# Designing a minibinder against bacterial poly(A) polymerase

The target is a bacterial poly(A) polymerase, or possibly one domain of it. The site combines a helical patch rich in hydrophobic side chains with a neighbouring stretch of strand and loop that carries several charges.

Target sequence: MKIKNITDIDGFFKVIDSCQGKVELITGEGDRLNLKSKLCQYVSLTSILKTDVEIPELELVAYEPEDTEKIIKFLMKG

Starting minibinder, 79 residues long: QERAELERITKEIESEVSVRELQRMAVELGGYEPTPGPFAGLNALGYIVDNLFPDPDNSPAAVVAKLKATHARIKAALQ

Here is the predicted structure of the unmutated complex.
Amino acid sequence: MKIKNITDIDGFFKVIDSCQGKVELITGEGDRLNLKSKLCQYVSLTSILKTDVEIPELELVAYEPEDTEKIIKFLMKG
Amino acid sequence: QERAELERITKEIESEVSVRELQRMAVELGGYEPTPGPFAGLNALGYIVDNLFPDPDNSPAAVVAKLKATHARIKAALQ
């Protein structure tokens, strides 16, 4: 699923933390970041979300269908 | 402030330890699947931190403390 303009970053972290399976952020170049890692969340997500409003190809991938549903519900609120 | 500290320590660890060795450490903890590409080191390091210090406190300050403790353990292992 494509993502941009997340304004509730704390809520986003909580949704990712509640996921049971792997969740990845895929860059426009196809590089994969493990979003289930707290270090990855703090080091990468804040930088990406703050500076990269114009990045056209950020994609979030959850590997469990229940996790995908949680993330979609969060994104629809915001 | 905590994010800058996390970035600084992460870079220091990556200068001291190869990505391959970080991935090996993560695999030895169980359950880790190595990733290729520029985030390979960060993904492995993050897994190690969470596995060694599974405390549910996720505050930025807590993660800084966990990363510092992880760094100290890695340095001890390199001796």
């Amino acid at each position: 699923m494509k993502i941009k303009n997340i304004t509730d970053i704390d809520g986003f972290f909580k949704v990712i933390d509640s996921c049971q399976g792997k969740v990845e952020l895929i860059t426009g170049e196809g590089d994969r970041l493990n979003l289930k890692s707290k270090l990855c969340q703090y080091v990468s997500l804040t930088s990406i979300l703050k500076t990269d409003v114009e990045i056209p190809e950020l994609e979030l991938v959850a590997y469990e269908p229940e996790d995908t549903e949680k993330i979609i519900k969060f994104l629809m609120k915001g | 402030q905590e994010r800058a500290e996390l970035e600084r320590i992460t870079k220091e660890i990556e200068s001291e330890v190869s990505v391959r060795e970080l991935q090996r450490m993560a695999v030895e903890l169980g359950g880790y699947e190595p990733t290729p590409g520029p985030f390979a080191g960060l993904n492995a390091l993050g897994y190690i931190v969470d596995n060694l210090f599974p405390d549910p406190d996720n505050s930025p300050a807590a993660v800084v403390a966990k990363l510092k403790a992880t760094h100290a353990r890695i340095k001890a292992a390199l001796q």

The target's helical patch includes Lys38, Leu39, Cys40, Tyr42 and Val43, and its strand region runs from Thr27 to Asn34. All structures and binding outcomes here come from computation rather than experiment. Each round mutates the parent sequence, meaning the best design so far, and mutations carry forward only when the prediction improves.

## The binder's loops and flanking helices

Round 1 combines F39L and N43V. The variant is predicted to bind the target less tightly than the parent sequence. In the parent, binder Phe39 rests against target Thr27, Asp31, Arg32 and Leu33, while binder Asn43 hydrogen-bonds to the backbone of target Arg32 and Asn34. Valine's side chain cannot make those bonds, a plausible cost, but the variant has no reliable pose to confirm it.

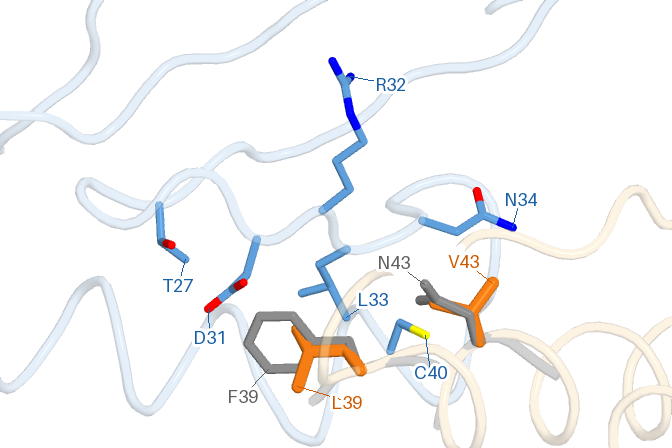
F39L and N43V are overlaid on the parent's pose near target Asp31 to Asn34, with old side chains gray, new ones orange and target residues blue. Only one of the repeated predictions is pictured each time, with dashes for its possible hydrogen bonds; a bond that most other predictions lack is treated as absent in the text.

Round 2 tests L6F with N58H, and the predicted verdict is a loss. Binder Leu6 normally touches target Leu39 and Tyr42, and binder Asn58 lies against target Lys38 while its backbone hydrogen-bonds to Tyr42. The two new rings may crowd that tyrosine, although their placement is uncertain.

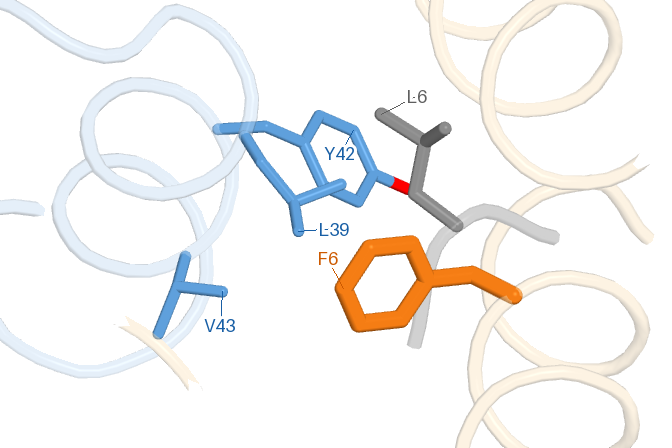
L6F is shown beside target Leu39, Tyr42 and Val43.

When round 3 introduces E7R and F39L, predicted binding improves. Binder Arg7 settles against target Val43, which the glutamate only grazed. Binder Leu39 gives up target Thr27 and Arg32, keeps Asp31 and Leu33, and adds a backbone hydrogen bond to Asp31. Binder Thr35 now meets target Arg32.

The smaller leucine may let the loop reseat, while arginine's long chain offers more packing surface, but neither mutation can take sole credit. F39L's presence here does cast suspicion on N43V in round 1. Both E7R and F39L join the parent sequence.

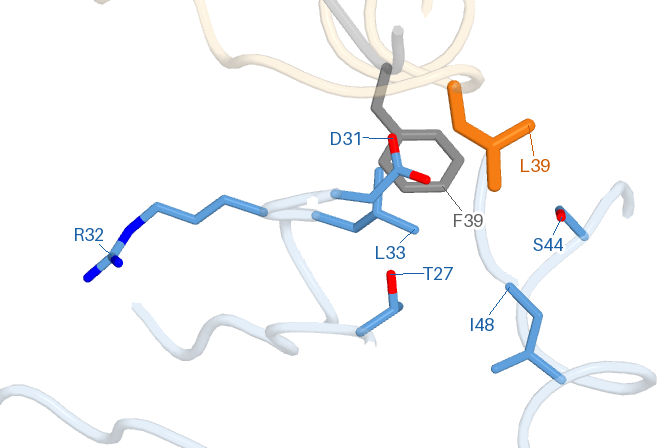
F39L is shown among target Thr27, Asp31, Arg32, Leu33, Ser44 and Ile48.

Round 4 pairs N43F with D50L, and the modelled complex is far weaker than the parent's. Both sit in the binder's third helix, where Asp50 only brushes target Ser37. Phenylalanine adds bulk and cannot reproduce asparagine's hydrogen bonds to the target backbone, which may explain why no dependable pose emerges.

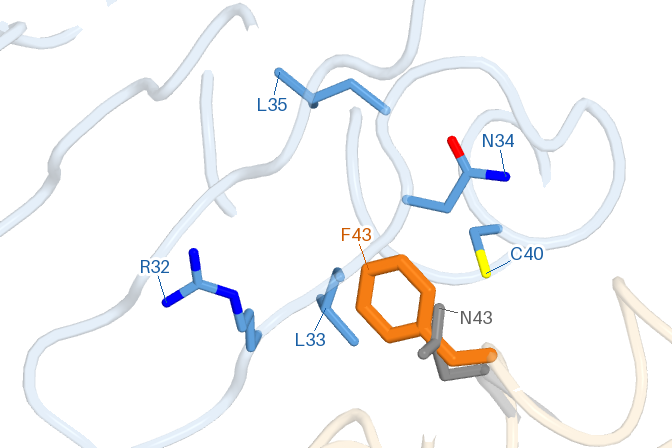
N43F is overlaid on the parent's pose near target Arg32, Leu33 and Asn34.

Round 5 tries P38E and N58F. The computed verdict is a large loss. Binder Pro38 lies against target Glu29 and Asp31, so a glutamate there could be repelled, and it also removes proline's restraint on the loop. Phenylalanine at binder position 58 might separately disturb the contacts with target Lys38 and Tyr42. The variant's geometry is too uncertain to say.

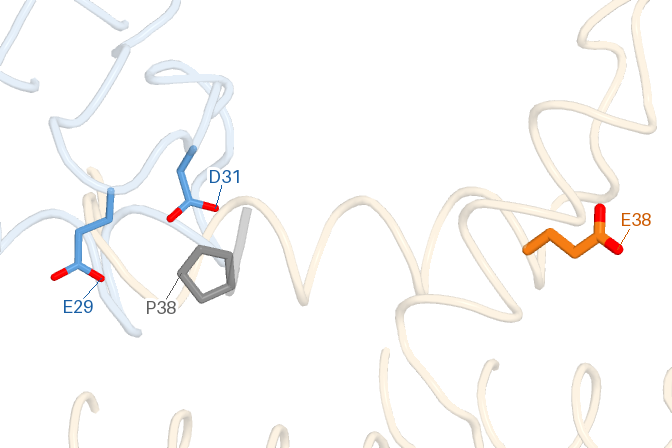
P38E is superimposed on the parent's pose beside target Glu29 and Asp31.

## Around the target's helical patch

With L6Y and L42F introduced in round 6, predicted binding declines sharply. Binder Leu42, in the third helix, fits against target Leu39, Cys40 and Val43, and binder Leu6 reaches the same patch from the first helix. No trustworthy pose results. Aromatic rings may be too bulky here, since a hydrophobic surface also requires a matching shape.

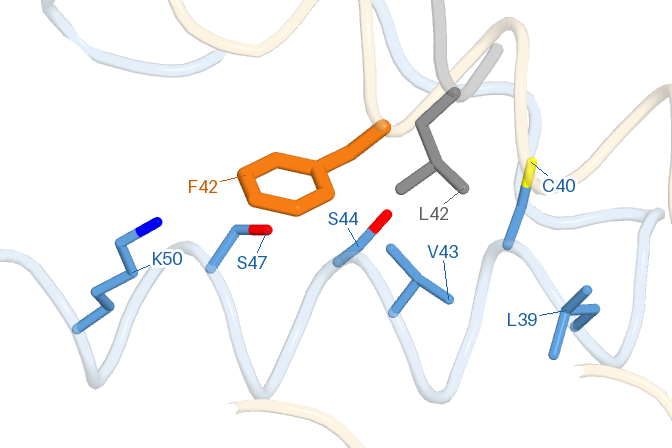
L42F is shown with target Leu39, Cys40, Val43 and Ser44.

The round 7 variant, L6K with L45F, is expected to bind far less tightly than the parent sequence. Both original leucines contact target Leu39. Lysine would bring a charge to this nonpolar surface and phenylalanine would demand more room, so either could account for a complex that cannot be placed reliably.

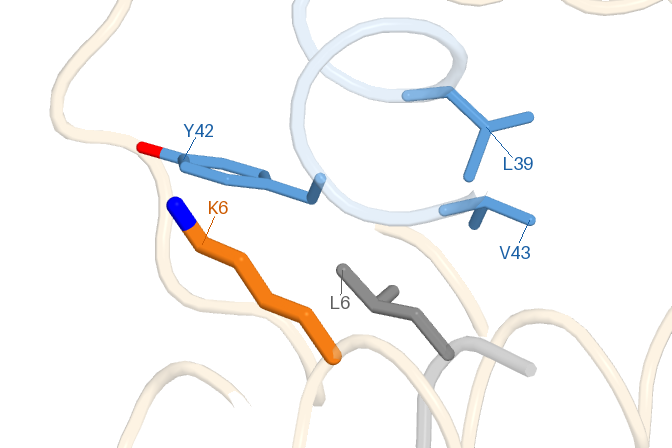
L6K is overlaid on the parent's pose near target Leu39, Tyr42 and Val43.

## The loop facing target Glu29 and Asp31

Round 8 tests G37K alone, and the predicted verdict is a large loss. Binder Gly37 only skims target Glu29, Gly30 and Asp31, and the lysine variant finds no convincing pose despite the nearby acids. Glycine permits tight spacing and backbone angles that other residues resist, so this loop may depend on having no side chain here.

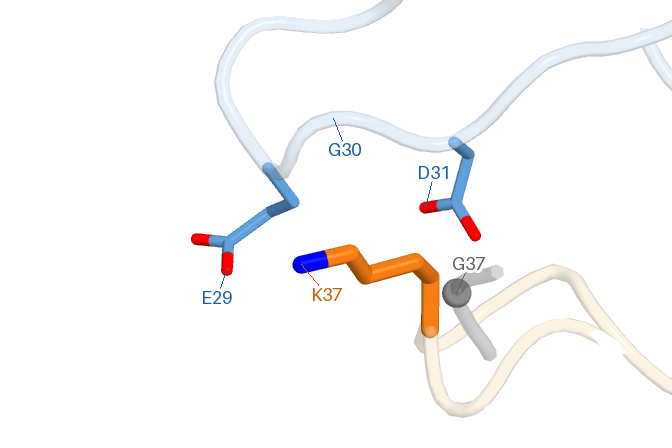
G37K is shown beside target Glu29, Gly30 and Asp31.

When G37A and L39V enter in round 9, modelled binding falls steeply. Binder Leu39 had touched target Asp31 and Leu33, with a backbone hydrogen bond to the former; the new contacts are uncertain. Valine is shorter and branches closer to the backbone, which could spoil that fit, but the loss of glycine is again a suspect.

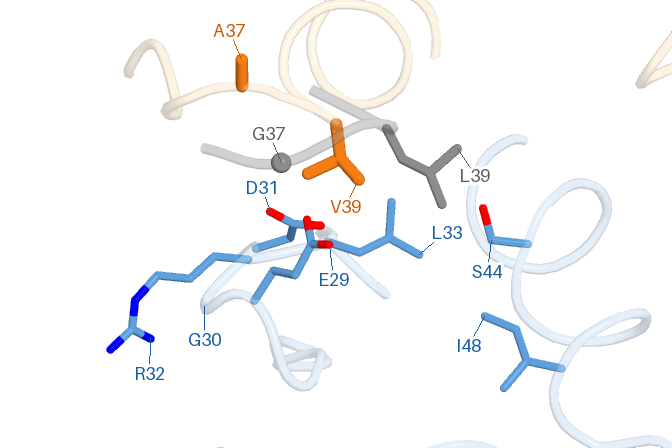
L39V and G37A are shown with target Glu29 to Leu33, Ser44 and Ile48.

Round 10 makes P36T and P38K, giving a complex predicted to be weaker than the parent's. Binder position 36 goes from faint contact with target Gly30, Asp31 and Arg32 to faint contact with Asp31 alone. Binder Lys38 gains a backbone hydrogen bond to target Asp31, but loses proline's packing against Glu29 and Asp31 and forms no salt bridge. Removing two prolines probably also loosens the loop.

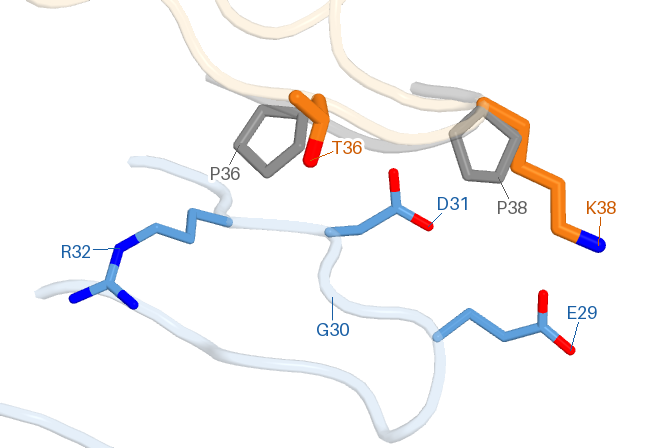
P38K and P36T are shown near target Glu29, Gly30, Asp31 and Arg32.

## The binder's first and third helices

Round 11 evaluates L42M with N43Y. The computed verdict is a large loss. In the parent, these neighbours link the two parts of the site, with leucine on the target's helix and asparagine bonded to its strand. The variant has no credible pose. Tyrosine can hydrogen-bond, but probably reaches too far to replace asparagine, and methionine's own effect is unresolved.

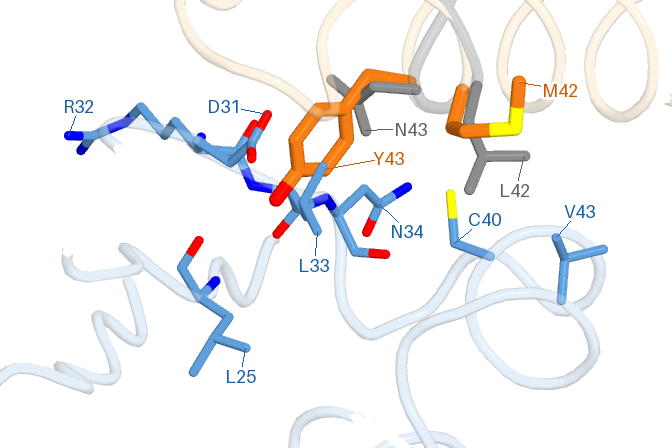
L42M and N43Y are overlaid on the parent's pose near target Arg32, Leu33, Asn34, Cys40 and Val43.

When round 12 introduces L6Y and L42E, predicted binding drops a long way. Both binder leucines had covered target Leu39, and their replacements cannot be positioned with confidence. Burying glutamate against the hydrophobic patch would be costly, though L6Y also appears in round 6 and could contribute to both losses.

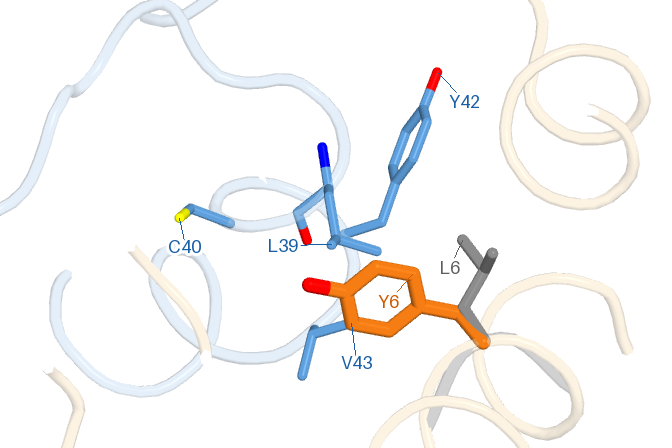
L6Y is superimposed on the parent's pose beside target Leu39, Cys40, Tyr42 and Val43.

## Between the target's strand and helix

Round 13 makes the single mutation L39R, and the variant is predicted to bind more tightly than the parent sequence. Binder Arg39 retains the packing against target Asp31 and Leu33 and the backbone hydrogen bond to Asp31. It adds salt bridges to target Glu29 and Asp31, a hydrogen bond to Ser44 and contact with Ile48.

Arginine seems to suit this mixed surface because its hydrocarbon stem can do leucine's job while its charged tip reaches polar partners. The gain belongs to this one mutation, which is carried forward.

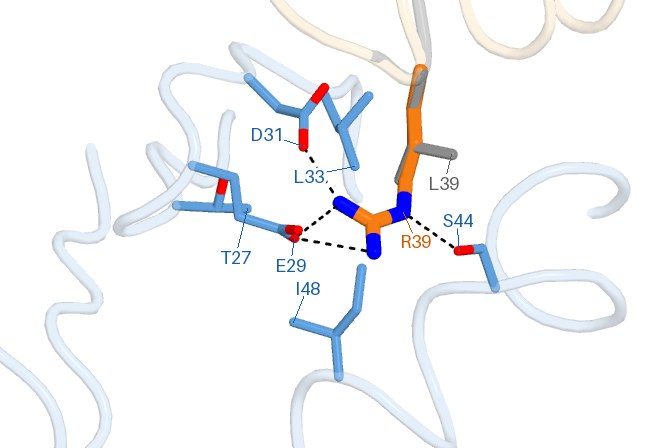
L39R is shown among target Glu29, Asp31, Leu33, Ser44 and Ile48.

Round 14 tries R7L and R39Y, for a predicted verdict of a large loss. Binder Leu7 scarcely reaches target Val43. Binder Tyr39 still lies against target Asp31 and Leu33, but the salt bridges, hydrogen bonds and Ile48 contact disappear, and binder Pro38 loses target Glu29. The missing polar network is the likeliest cause, although both mutations remove contacts.

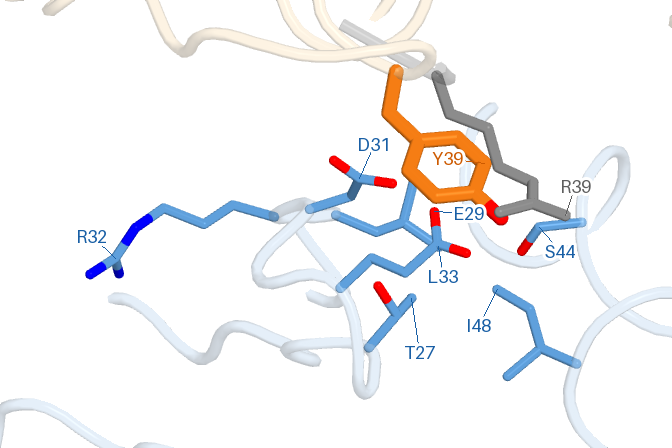
R39Y is shown with target Glu29, Asp31, Leu33, Ser44 and Ile48.

## The margins of the interface

When E14L and V49L are introduced in round 15, predicted binding improves. Binder position 14, in the first helix, has no consistent target contact before or after. Binder Val49, in the third, grazes target Leu39, whereas its replacement makes no lasting contact. The contacts do not explain this gain, though better packing within the binder is one possibility. Both mutations enter the parent sequence.

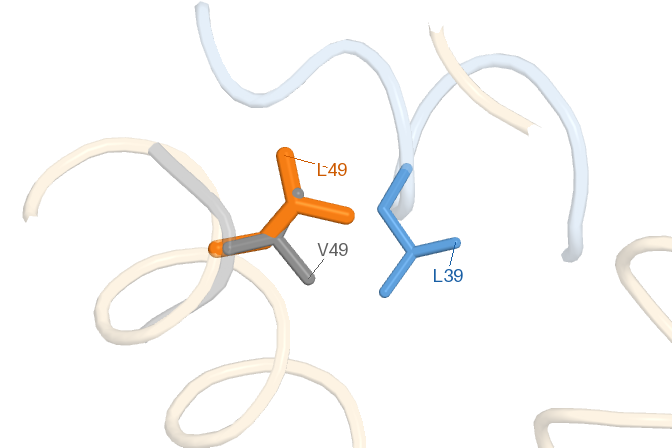
V49L is shown with target Leu39.

## Across both parts of the site

Round 16 combines P38K and N43L, and the modelled complex is far weaker than the parent's. The mutations replace the proline lying against target Glu29 and Asp31 and the asparagine bonded to the target backbone, leaving no reliable pose. Leucine is close to asparagine in size but lacks its amide, so the result is consistent with a need for those hydrogen bonds. P38K, however, also features in the round 10 loss.

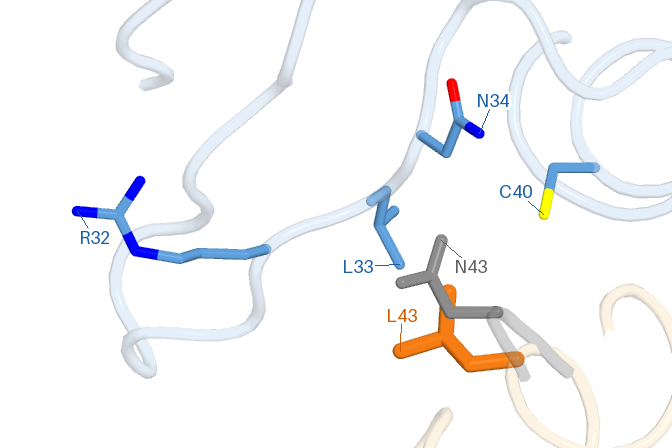
N43L is shown near target Arg32, Leu33, Asn34 and Cys40.

Round 17 tests P38Y with L67F. The computed verdict is a large loss. Binder Leu67 normally reaches target Leu39 from the fourth helix, and binder Pro38 meets the target's acidic pair. Larger rings could crowd either spot, or the loop may need proline's rigidity; the uncertain structure cannot separate these ideas.

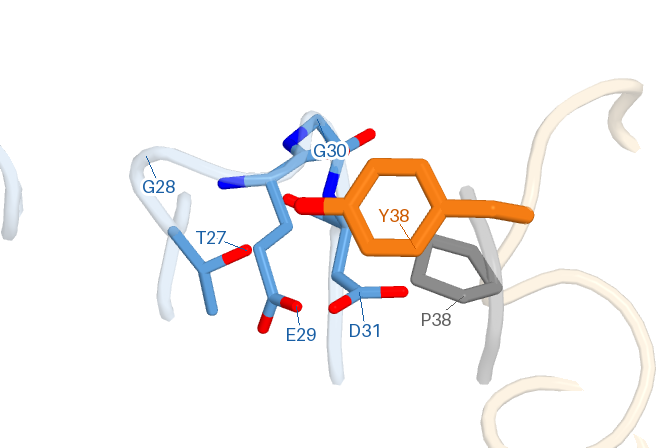
P38Y is overlaid on the parent's pose beside target Thr27 to Asp31.

With G37V and L45A in round 18, expected binding declines steeply. Valine adds a branched side chain where glycine skimmed target Glu29 to Asp31, and alanine is probably too short to preserve binder Leu45's contact with target Leu39. Either could matter, and the variant's placement remains unsettled.

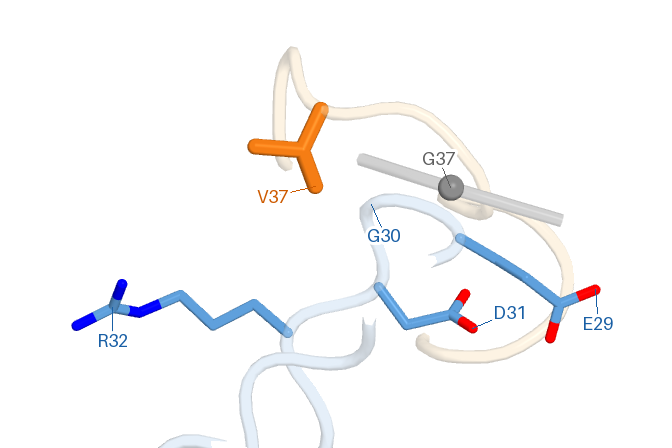
G37V is superimposed on the parent's pose near target Glu29, Gly30, Asp31 and Arg32.

## What the target wants from a binder

The best design is the round 15 variant, which differs from the start by E7R, E14L, F39R (by way of leucine) and V49L. It is predicted to bind far better than the starting design, and its interface is modelled with confidence.

Final sequence: QERAELRRITKEILSEVSVRELQRMAVELGGYEPTPGPRAGLNALGYILDNLFPDPDNSPAAVVAKLKATHARIKAALQ

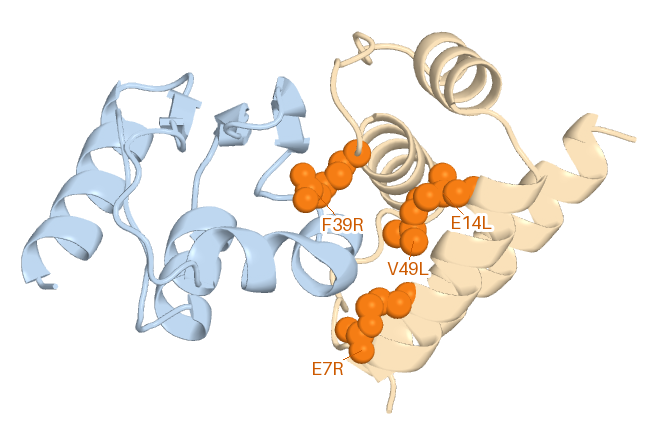
The whole final complex is shown with the target pale blue, the binder pale orange and side chains that differ from the start as orange spheres.

Along the target's strand region, the predictions favor arginine at binder position 39, where it pairs with target Glu29 and Asp31 and also reaches Leu33, Ser44 and Ile48. They favor keeping binder Asn43 to hydrogen-bond with the target backbone, and binder Gly37 and Pro38, probably to shape the loop. Positive charge appears useful only when well placed, since every variant with lysine at binder position 37 or 38 fares worse.

On the helical patch, the predictions favor keeping binder Leu42, Leu45 and Leu67 around target Leu39, and binder Arg3, Leu6, Asn58, Pro60 and Val63 around target Tyr42. Binder Arg7 adds contact with target Val43, while binder Leu14 and Leu49 help as a pair for reasons the contacts do not reveal.

The predictions disfavor variants that swap the interface leucines on this patch for aromatic, charged or much smaller residues, remove the amide at binder position 43, or replace the loop's glycine and prolines. Most of that evidence comes from paired mutations, so the firmest single-residue preferences are the binder's Gly37 and Arg39.